The binder covered a patch of a pyridoxamine 5'-phosphate oxidase N-terminal domain-containing protein from Chloroflexota. This surface combined a hydrophobic strand, two loop tryptophans, a run of acidic residues and a helix presenting a lysine.

Target sequence: MSRRRNPARWRAIEARLSRESTIWLATVRADGRPHLVPLWYVWLDEKLYVCTGSRTQKYTNMYNNQNVALALPDAANVVVIEGEAHTAGRALVESLAEHFYHKYEWDFRYDETADWRLIEITPFKIMAWGDGYDGQEGIRVW

Starting 65-residue minibinder: MDIDFDDFRNFAALERAHRELKRAARELREKSKKDGGSGSDEDEKELRNLVKQRQEIAKKMSRFD

Computed backbone of the complex, before any changes:
Amino acid sequence: MSRRRNPARWRAIEARLSRESTIWLATVRADGRPHLVPLWYVWLDEKLYVCTGSRTQKYTNMYNNQNVALALPDAANVVVIEGEAHTAGRALVESLAEHFYHKYEWDFRYDETADWRLIEITPFKIMAWGDGYDGQEGIRVW
Amino acid sequence: MDIDFDDFRNFAALERAHRELKRAARELREKSKKDGGSGSDEDEKELRNLVKQRQEIAKKMSRFD
């Protein structure tokens, strides 16, 4: 499995992931049915982070089955990610709060219920294609 | 500006509301600068209210299921 194929193309994909506002997250329910919702996210150090609540369906799904898929909303200039979801390390909380605040003016710690959960998604496959990616064919870039 | 969070039952509506509140806060901050520096107690209270509302909207978006 190739981790990278082209540095310039990888930089373009990372720039796109850093600047996009919303990503679609697919998770798997206990009975195997898919769940698909949009989320705000942060791309940092080649991982994708989301913040959700402990009582959400998507949290329960990721806790029980760590396999996820994600896609940026634009079907003409595509980024699709397959990855594994795990609880983000506690040492990252301050840094991630700063990144979420910078990107969205949202501090997830500003929450009296304190039921927020940070999830680190480690990609094992990234596909990208469209006019913005040096060609039209899908490529596996990680 | 006051937003009734129960009126927004979809992700796009929440995102738009967040964006509009961000704009409102920017405009209020600029108004305060033109009025000779630090704003009134009323303006600072409203700025805090706009922050609070944006945090609640973002929280709802994060829990969208």

The binder's first helix lay against target T22, P38 and W40, its second crossed target W106, and its tail reached target K58. The structures were computed rather than measured, as was every effect on binding, judged from a model's assessment of the interface. Each step made substitutions in the best binder so far, called the reference.

## Step 1

E15->G + R54->W + S62->E + F64->R was strongly disfavored by the calculation. In the reference, binder E15 hydrogen-bonded to target S21 and T22, binder R54 paired with target E105, and binder F64 covered target V37 and P38. The variant could not be placed reliably, so its contacts offered no explanation.

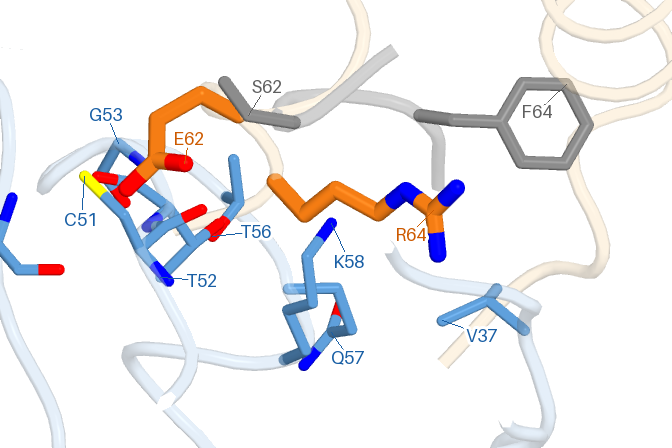
S62->E and F64->R overlaid on the earlier pose near target V37, T52 and K58, with old side chains gray, new ones orange and target residues blue. Only one of the repeated predictions is pictured each time, with dashes for its possible hydrogen bonds; the text goes by what most predictions agree on, which may be fewer bonds.

## Step 2

Q55->E + A58->M + R63->E was predicted to bind much more weakly. No dependable pose emerged. Binder R63 had formed salt bridges with target D111 and D115, so charge reversal may have caused repulsion, while methionine may have crowded target W40 and W106.

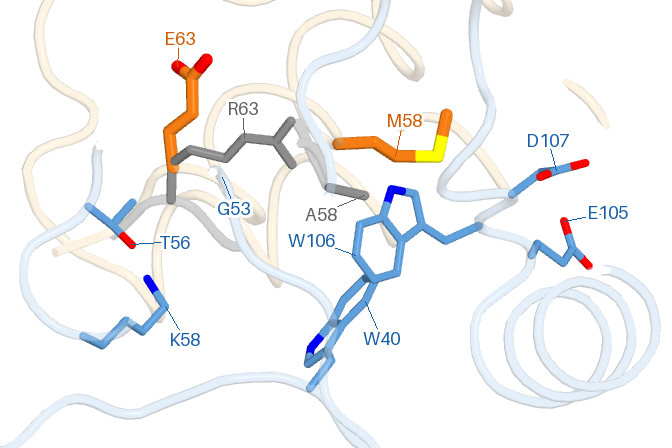
R63->E and A58->M with target W40, T56 and W106.

## Step 3

A58->S + K59->V + F64->Y + D65->K was heavily disfavored. It removed the charges behind two salt bridges, binder K59 to target D111 and binder D65 to target K58. That plausibly mattered, although the variant's placement was too uncertain to interpret.

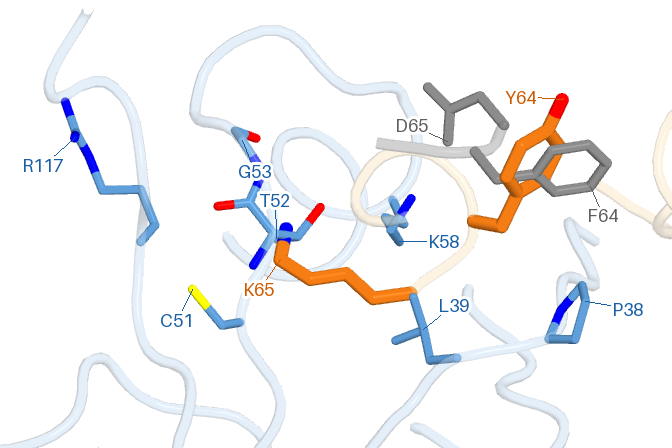
D65->K and F64->Y overlaid on the earlier pose near target P38 and K58.

## Step 4

V51->Q + R54->M + A58->G + S62->M was predicted to bind more tightly and became the reference. At the end of the second helix, binder M62 nestled among target C51, T52, W106 and W116 and added a backbone hydrogen bond to target G53. It probably filled this pocket better than serine, though no substitution was tested alone.

Binder G58 only grazed target W40 and W106, and binder Q51 made little contact. Binder M54 rested on target E105, whose salt bridge passed to binder R29.

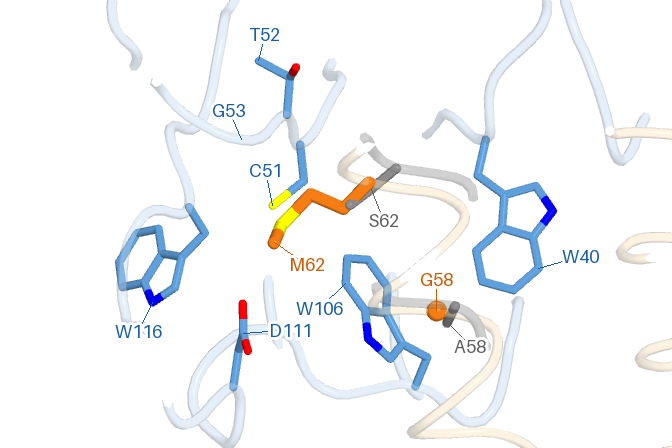
S62->M and A58->G with target W40, C51, W106 and W116.

## Step 5

D7->A + K22->F + K59->R left predicted binding about the same and was not kept. Binder F22 traded a hydrogen bond to the target K103 backbone for packing against target Y104 and E105. Binder R59 lost lysine's salt bridge to target E112, and position 7 stayed off the interface.

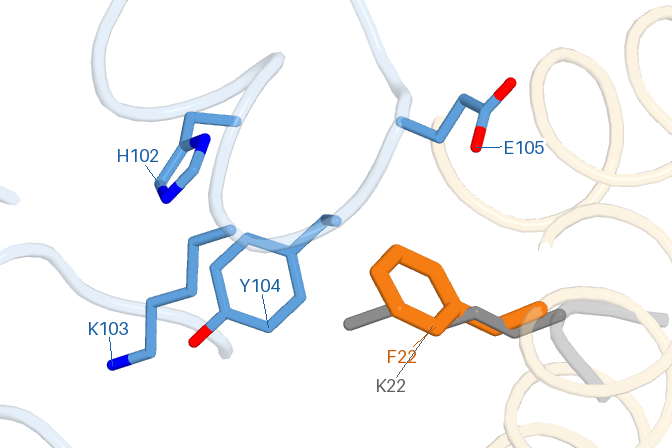
K22->F beside target K103, Y104 and E105.

## Step 6

The calculation strongly disfavored R29->N + I57->L + D65->K. The binder's terminal aspartate had hydrogen-bonded to the backbone of target Q57 and K58 and paired with the latter's charge, whereas lysine merely lay against target V37. Binder positions 29 and 57 also let go of target E105 and W40, respectively.

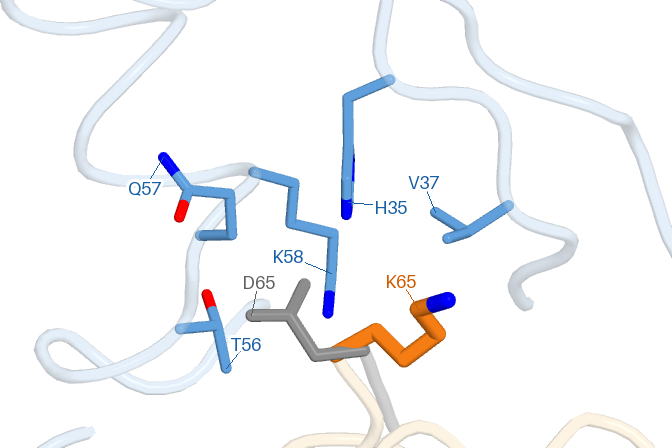
D65->K with target V37, Q57 and K58.

## Step 7

E15->Q + R29->K + M54->D + M62->R was predicted to bind far more weakly. Binder Q15 kept its hydrogen bonds, and binder R62 held the pocket while adding salt bridges to target D111 and D115. The cost may have come from burying that charge, or from placing binder D54 near target E105 while losing the bridge from binder R29.

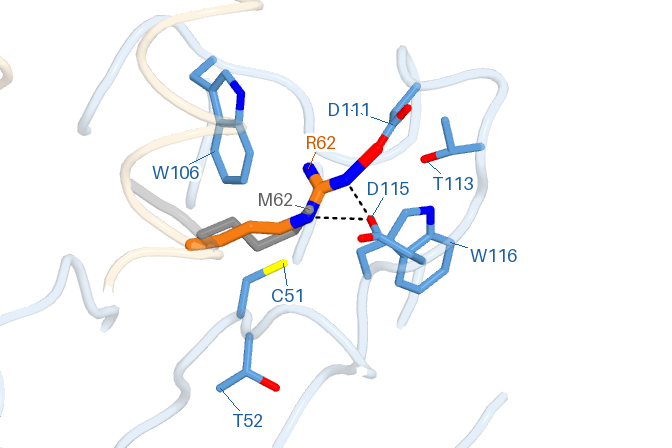
M62->R among target W106, D111, D115 and W116.

## Step 8

E15->H + M61->I + F64->L was favored by the calculation and carried forward as the reference. Binder H15 retained hydrogen bonds to target S21 and W40 and now packed against target T22. Binder I61 stayed on target W40, which binder F11 also reached, while binder L64 gave up target P38. Better packing around that tryptophan was one possible reason.

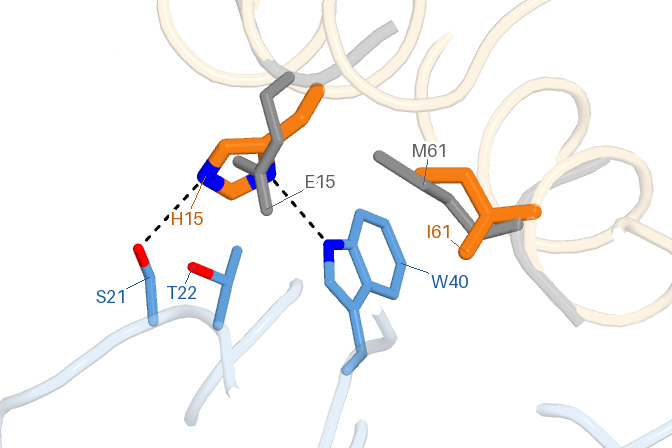
E15->H and M61->I with target S21, T22 and W40.

## Step 9

Much weaker binding was predicted for M62->F + L64->F + D65->H. Binder F62 lost target C51 and pressed against target D111 and D115, unlikely partners for a nonpolar ring. Binder H65 only brushed target H35 and V37, giving up aspartate's polar network.

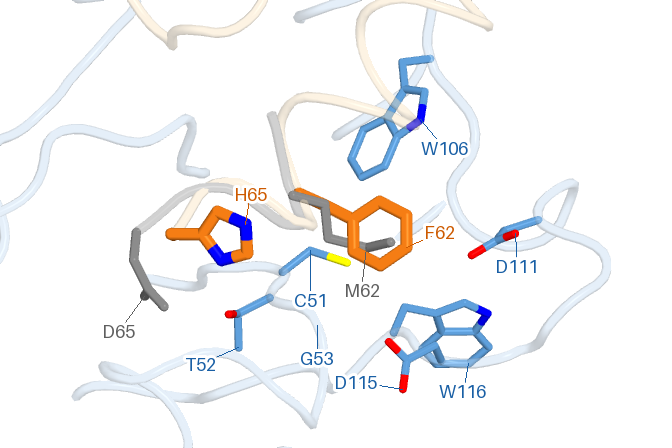
M62->F and D65->H with target C51, W106, D111 and D115.

## Step 10

I61->R + M62->Q + L64->Y + D65->Q was strongly disfavored. Binder R61 still lay on target W40, but binder Q62 kept only target W106 and W116. The last two binder residues lost all steady contact, suggesting that the tail had come loose.

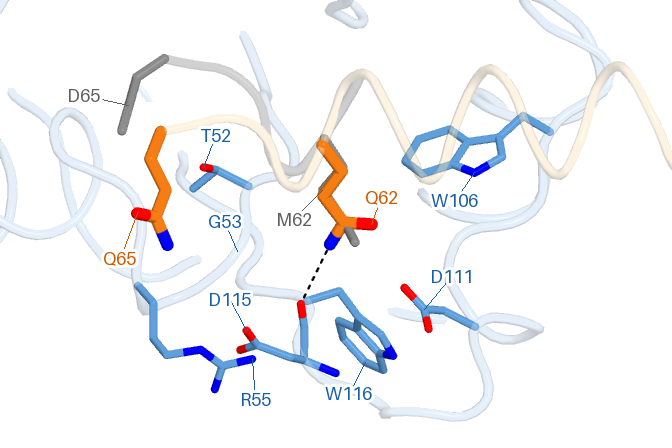
M62->Q and D65->Q with target G53, W106 and W116.

## Step 11

G58->I + I61->V + D65->Q was predicted to bind much more weakly. The pose shifted: binder V61 remained on target W40, but binder Q65 moved to target L39 and W106 without a salt bridge. Isoleucine's bulk against the target tryptophans may have displaced the helix.

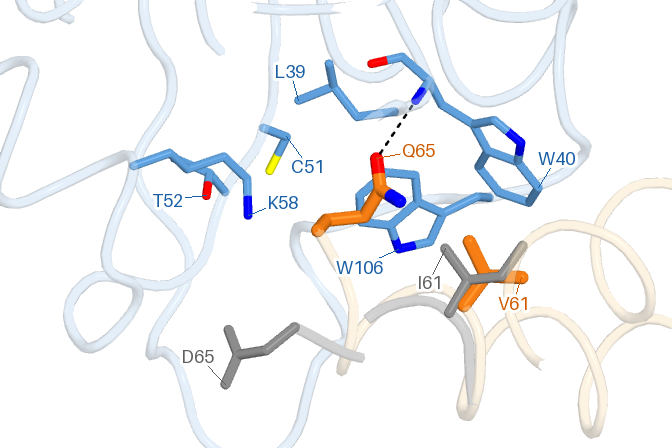
D65->Q and I61->V near target L39, W40 and W106, with the old binder overlaid on the new pose.

## Step 12

The calculation heavily disfavored F11->L + M62->Q + L64->Q + D65->S. Binder L11 reached only target P38, where phenylalanine had also covered target T22, L39 and W40. Binder Q62 lost target W116, and binder S65 made just a backbone hydrogen bond to target Q57. Any of these losses could have contributed.

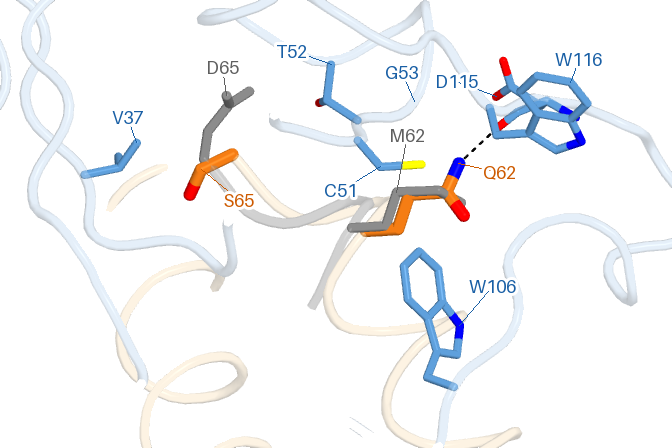
M62->Q and D65->S with target C51, W106 and D115.

## Step 13

R29->E + M54->K + M62->H + L64->D was disfavored. Binder K54 took over the salt bridge to target E105, and binder H62 kept the pocket contacts while hydrogen-bonding to the target D115 backbone. Histidine may have been too polar there, though the contacts did not settle it.

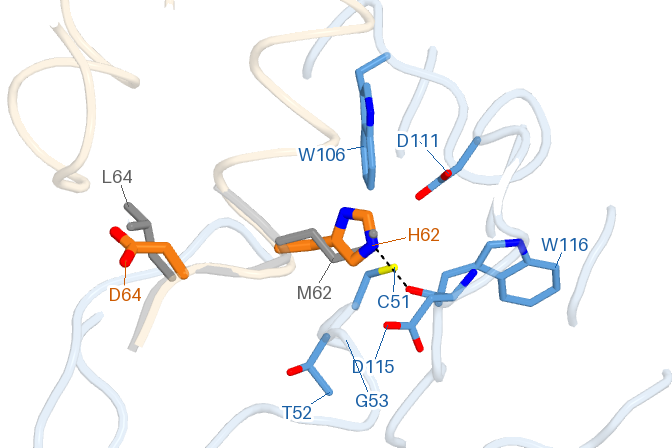
M62->H and L64->D with target W106, D115 and W116.

## Step 14

F11->W + K22->S + R29->M was predicted to bind more weakly. Despite its larger ring, binder W11 lost target L39 and W40. The first helix also shed polar links, including those from binder H15 to target S21 and W40 and the salt bridge to target E105.

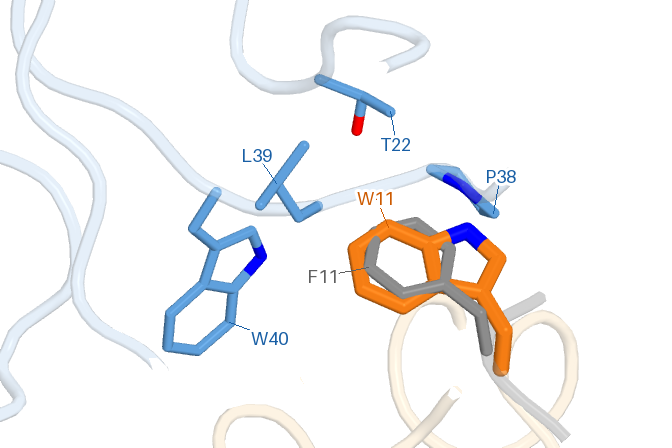
F11->W with target T22, P38, L39 and W40.

## Step 15

M54->I + Q55->E + G58->P + R63->K was strongly disfavored. Binder E55 lost glutamine's hold on target W106 and the target D107 backbone, and binder K63 did not reproduce arginine's salt bridges. Proline touched target W40 and W106 but, lacking a backbone NH, may have distorted the helix.

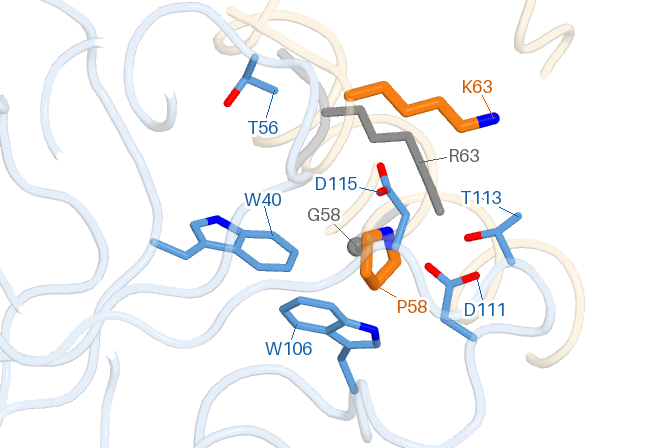
R63->K and G58->P with target W40, W106, D111 and D115.

## Step 16

H18->N + R19->Q + K59->R + R63->H made little difference to predicted binding, so the reference stayed. Binder N18 preserved contact with target W40 and the hydrogen bond to the target Y104 backbone. Binder H63 replaced arginine's salt bridges with a hydrogen bond to target D115, suggesting that those bridges were dispensable.

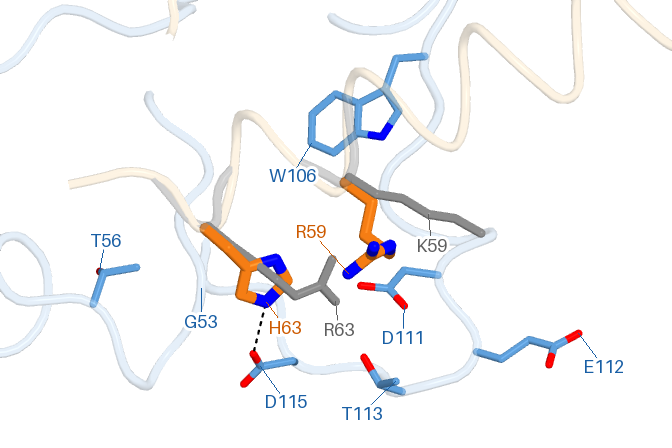
R63->H and K59->R with target W106, D111 and D115.

## Step 17

Far weaker binding was predicted for F11->W + K22->Y + M62->I. Binder I62 touched the same target residues as methionine, and binder Y22 settled on target E105. Binder positions 11 and 57 lost target W40, but these modest changes did not readily explain so large a drop.

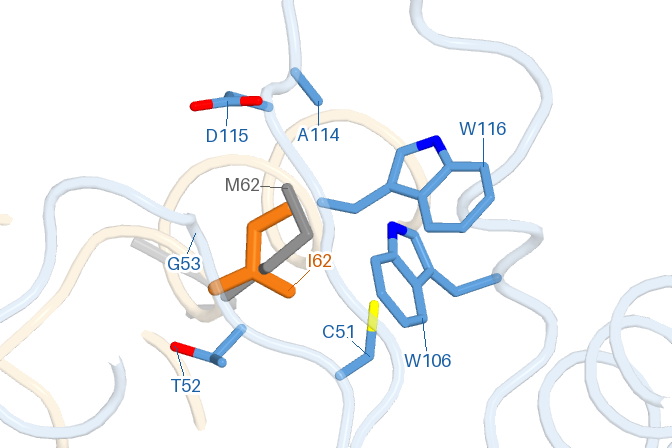
M62->I among target C51, T52, W106 and W116.

## Step 18

K22->M + Q55->N + G58->S + L64->F was heavily disfavored. Although binder F64 gained target V37 and P38, the shorter binder N55 scarcely reached target W106 and missed the target D107 backbone. Serine added bulk against the target tryptophans, and binder E56 approached target E112, a possible repulsion.

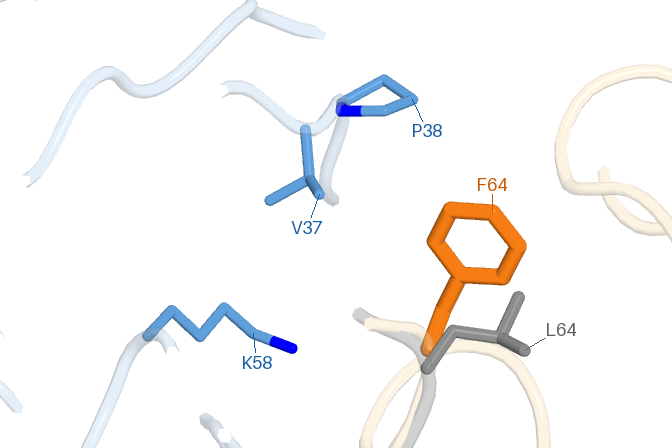
L64->F beside target V37, P38 and K58.

## Step 19

The calculation disfavored K22->F + Q55->I + R63->L. Binder I55 packed against target Y110 but lost the hydrogen bond to target D107, and binder L63 offered target D115 no polar partner. Since K22->F had appeared in a neutral step, the other two substitutions were likelier causes.

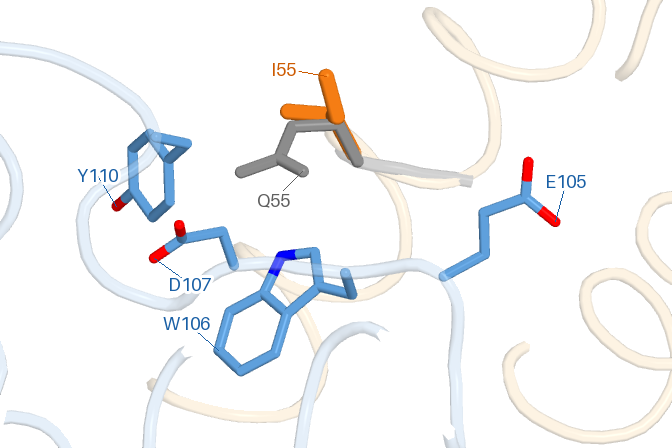
Q55->I with target W106, D107 and Y110.

## What the predictions favored

The best design came from step 8 and was predicted to bind far more tightly than the start, with a confidently modelled interface. It carried E15->H + V51->Q + R54->M + A58->G + M61->I + S62->M + F64->L.

Final sequence: MDIDFDDFRNFAALHRAHRELKRAARELREKSKKDGGSGSDEDEKELRNLQKQMQEIGKKIMRLD

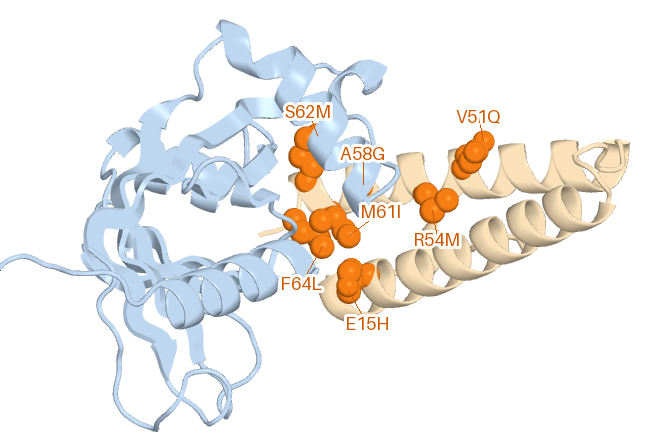
The final complex, with the target pale blue, the binder pale orange and side chains differing from the start as orange spheres.

Substitutions always came in groups, so preferences at single positions remained inferences. The predictions favored a flexible, nonpolar methionine at binder position 62, in the pocket of target C51, T52, W106 and W116, and aspartate at binder position 65, against target Q57 and K58. Every step replacing either was disfavored.

Along the binder's second helix, they favored glutamine at 55 to reach the target D107 backbone, tiny glycine at 58 facing the tryptophans, and isoleucines at 57 and 61 over target W40. On the first helix, they favored phenylalanine at 11 on the hydrophobic strand, a hydrogen-bonding histidine at 15, and arginine at 29 opposite target E105. Binder positions 18, 22, 59 and 63 tolerated some change.

The binder changes to avoid, by these predictions, were added bulk at 58, loss of the acid at 65 or the glutamine at 55, and charged, polar, aromatic or branched replacements at 62, even when they added contacts.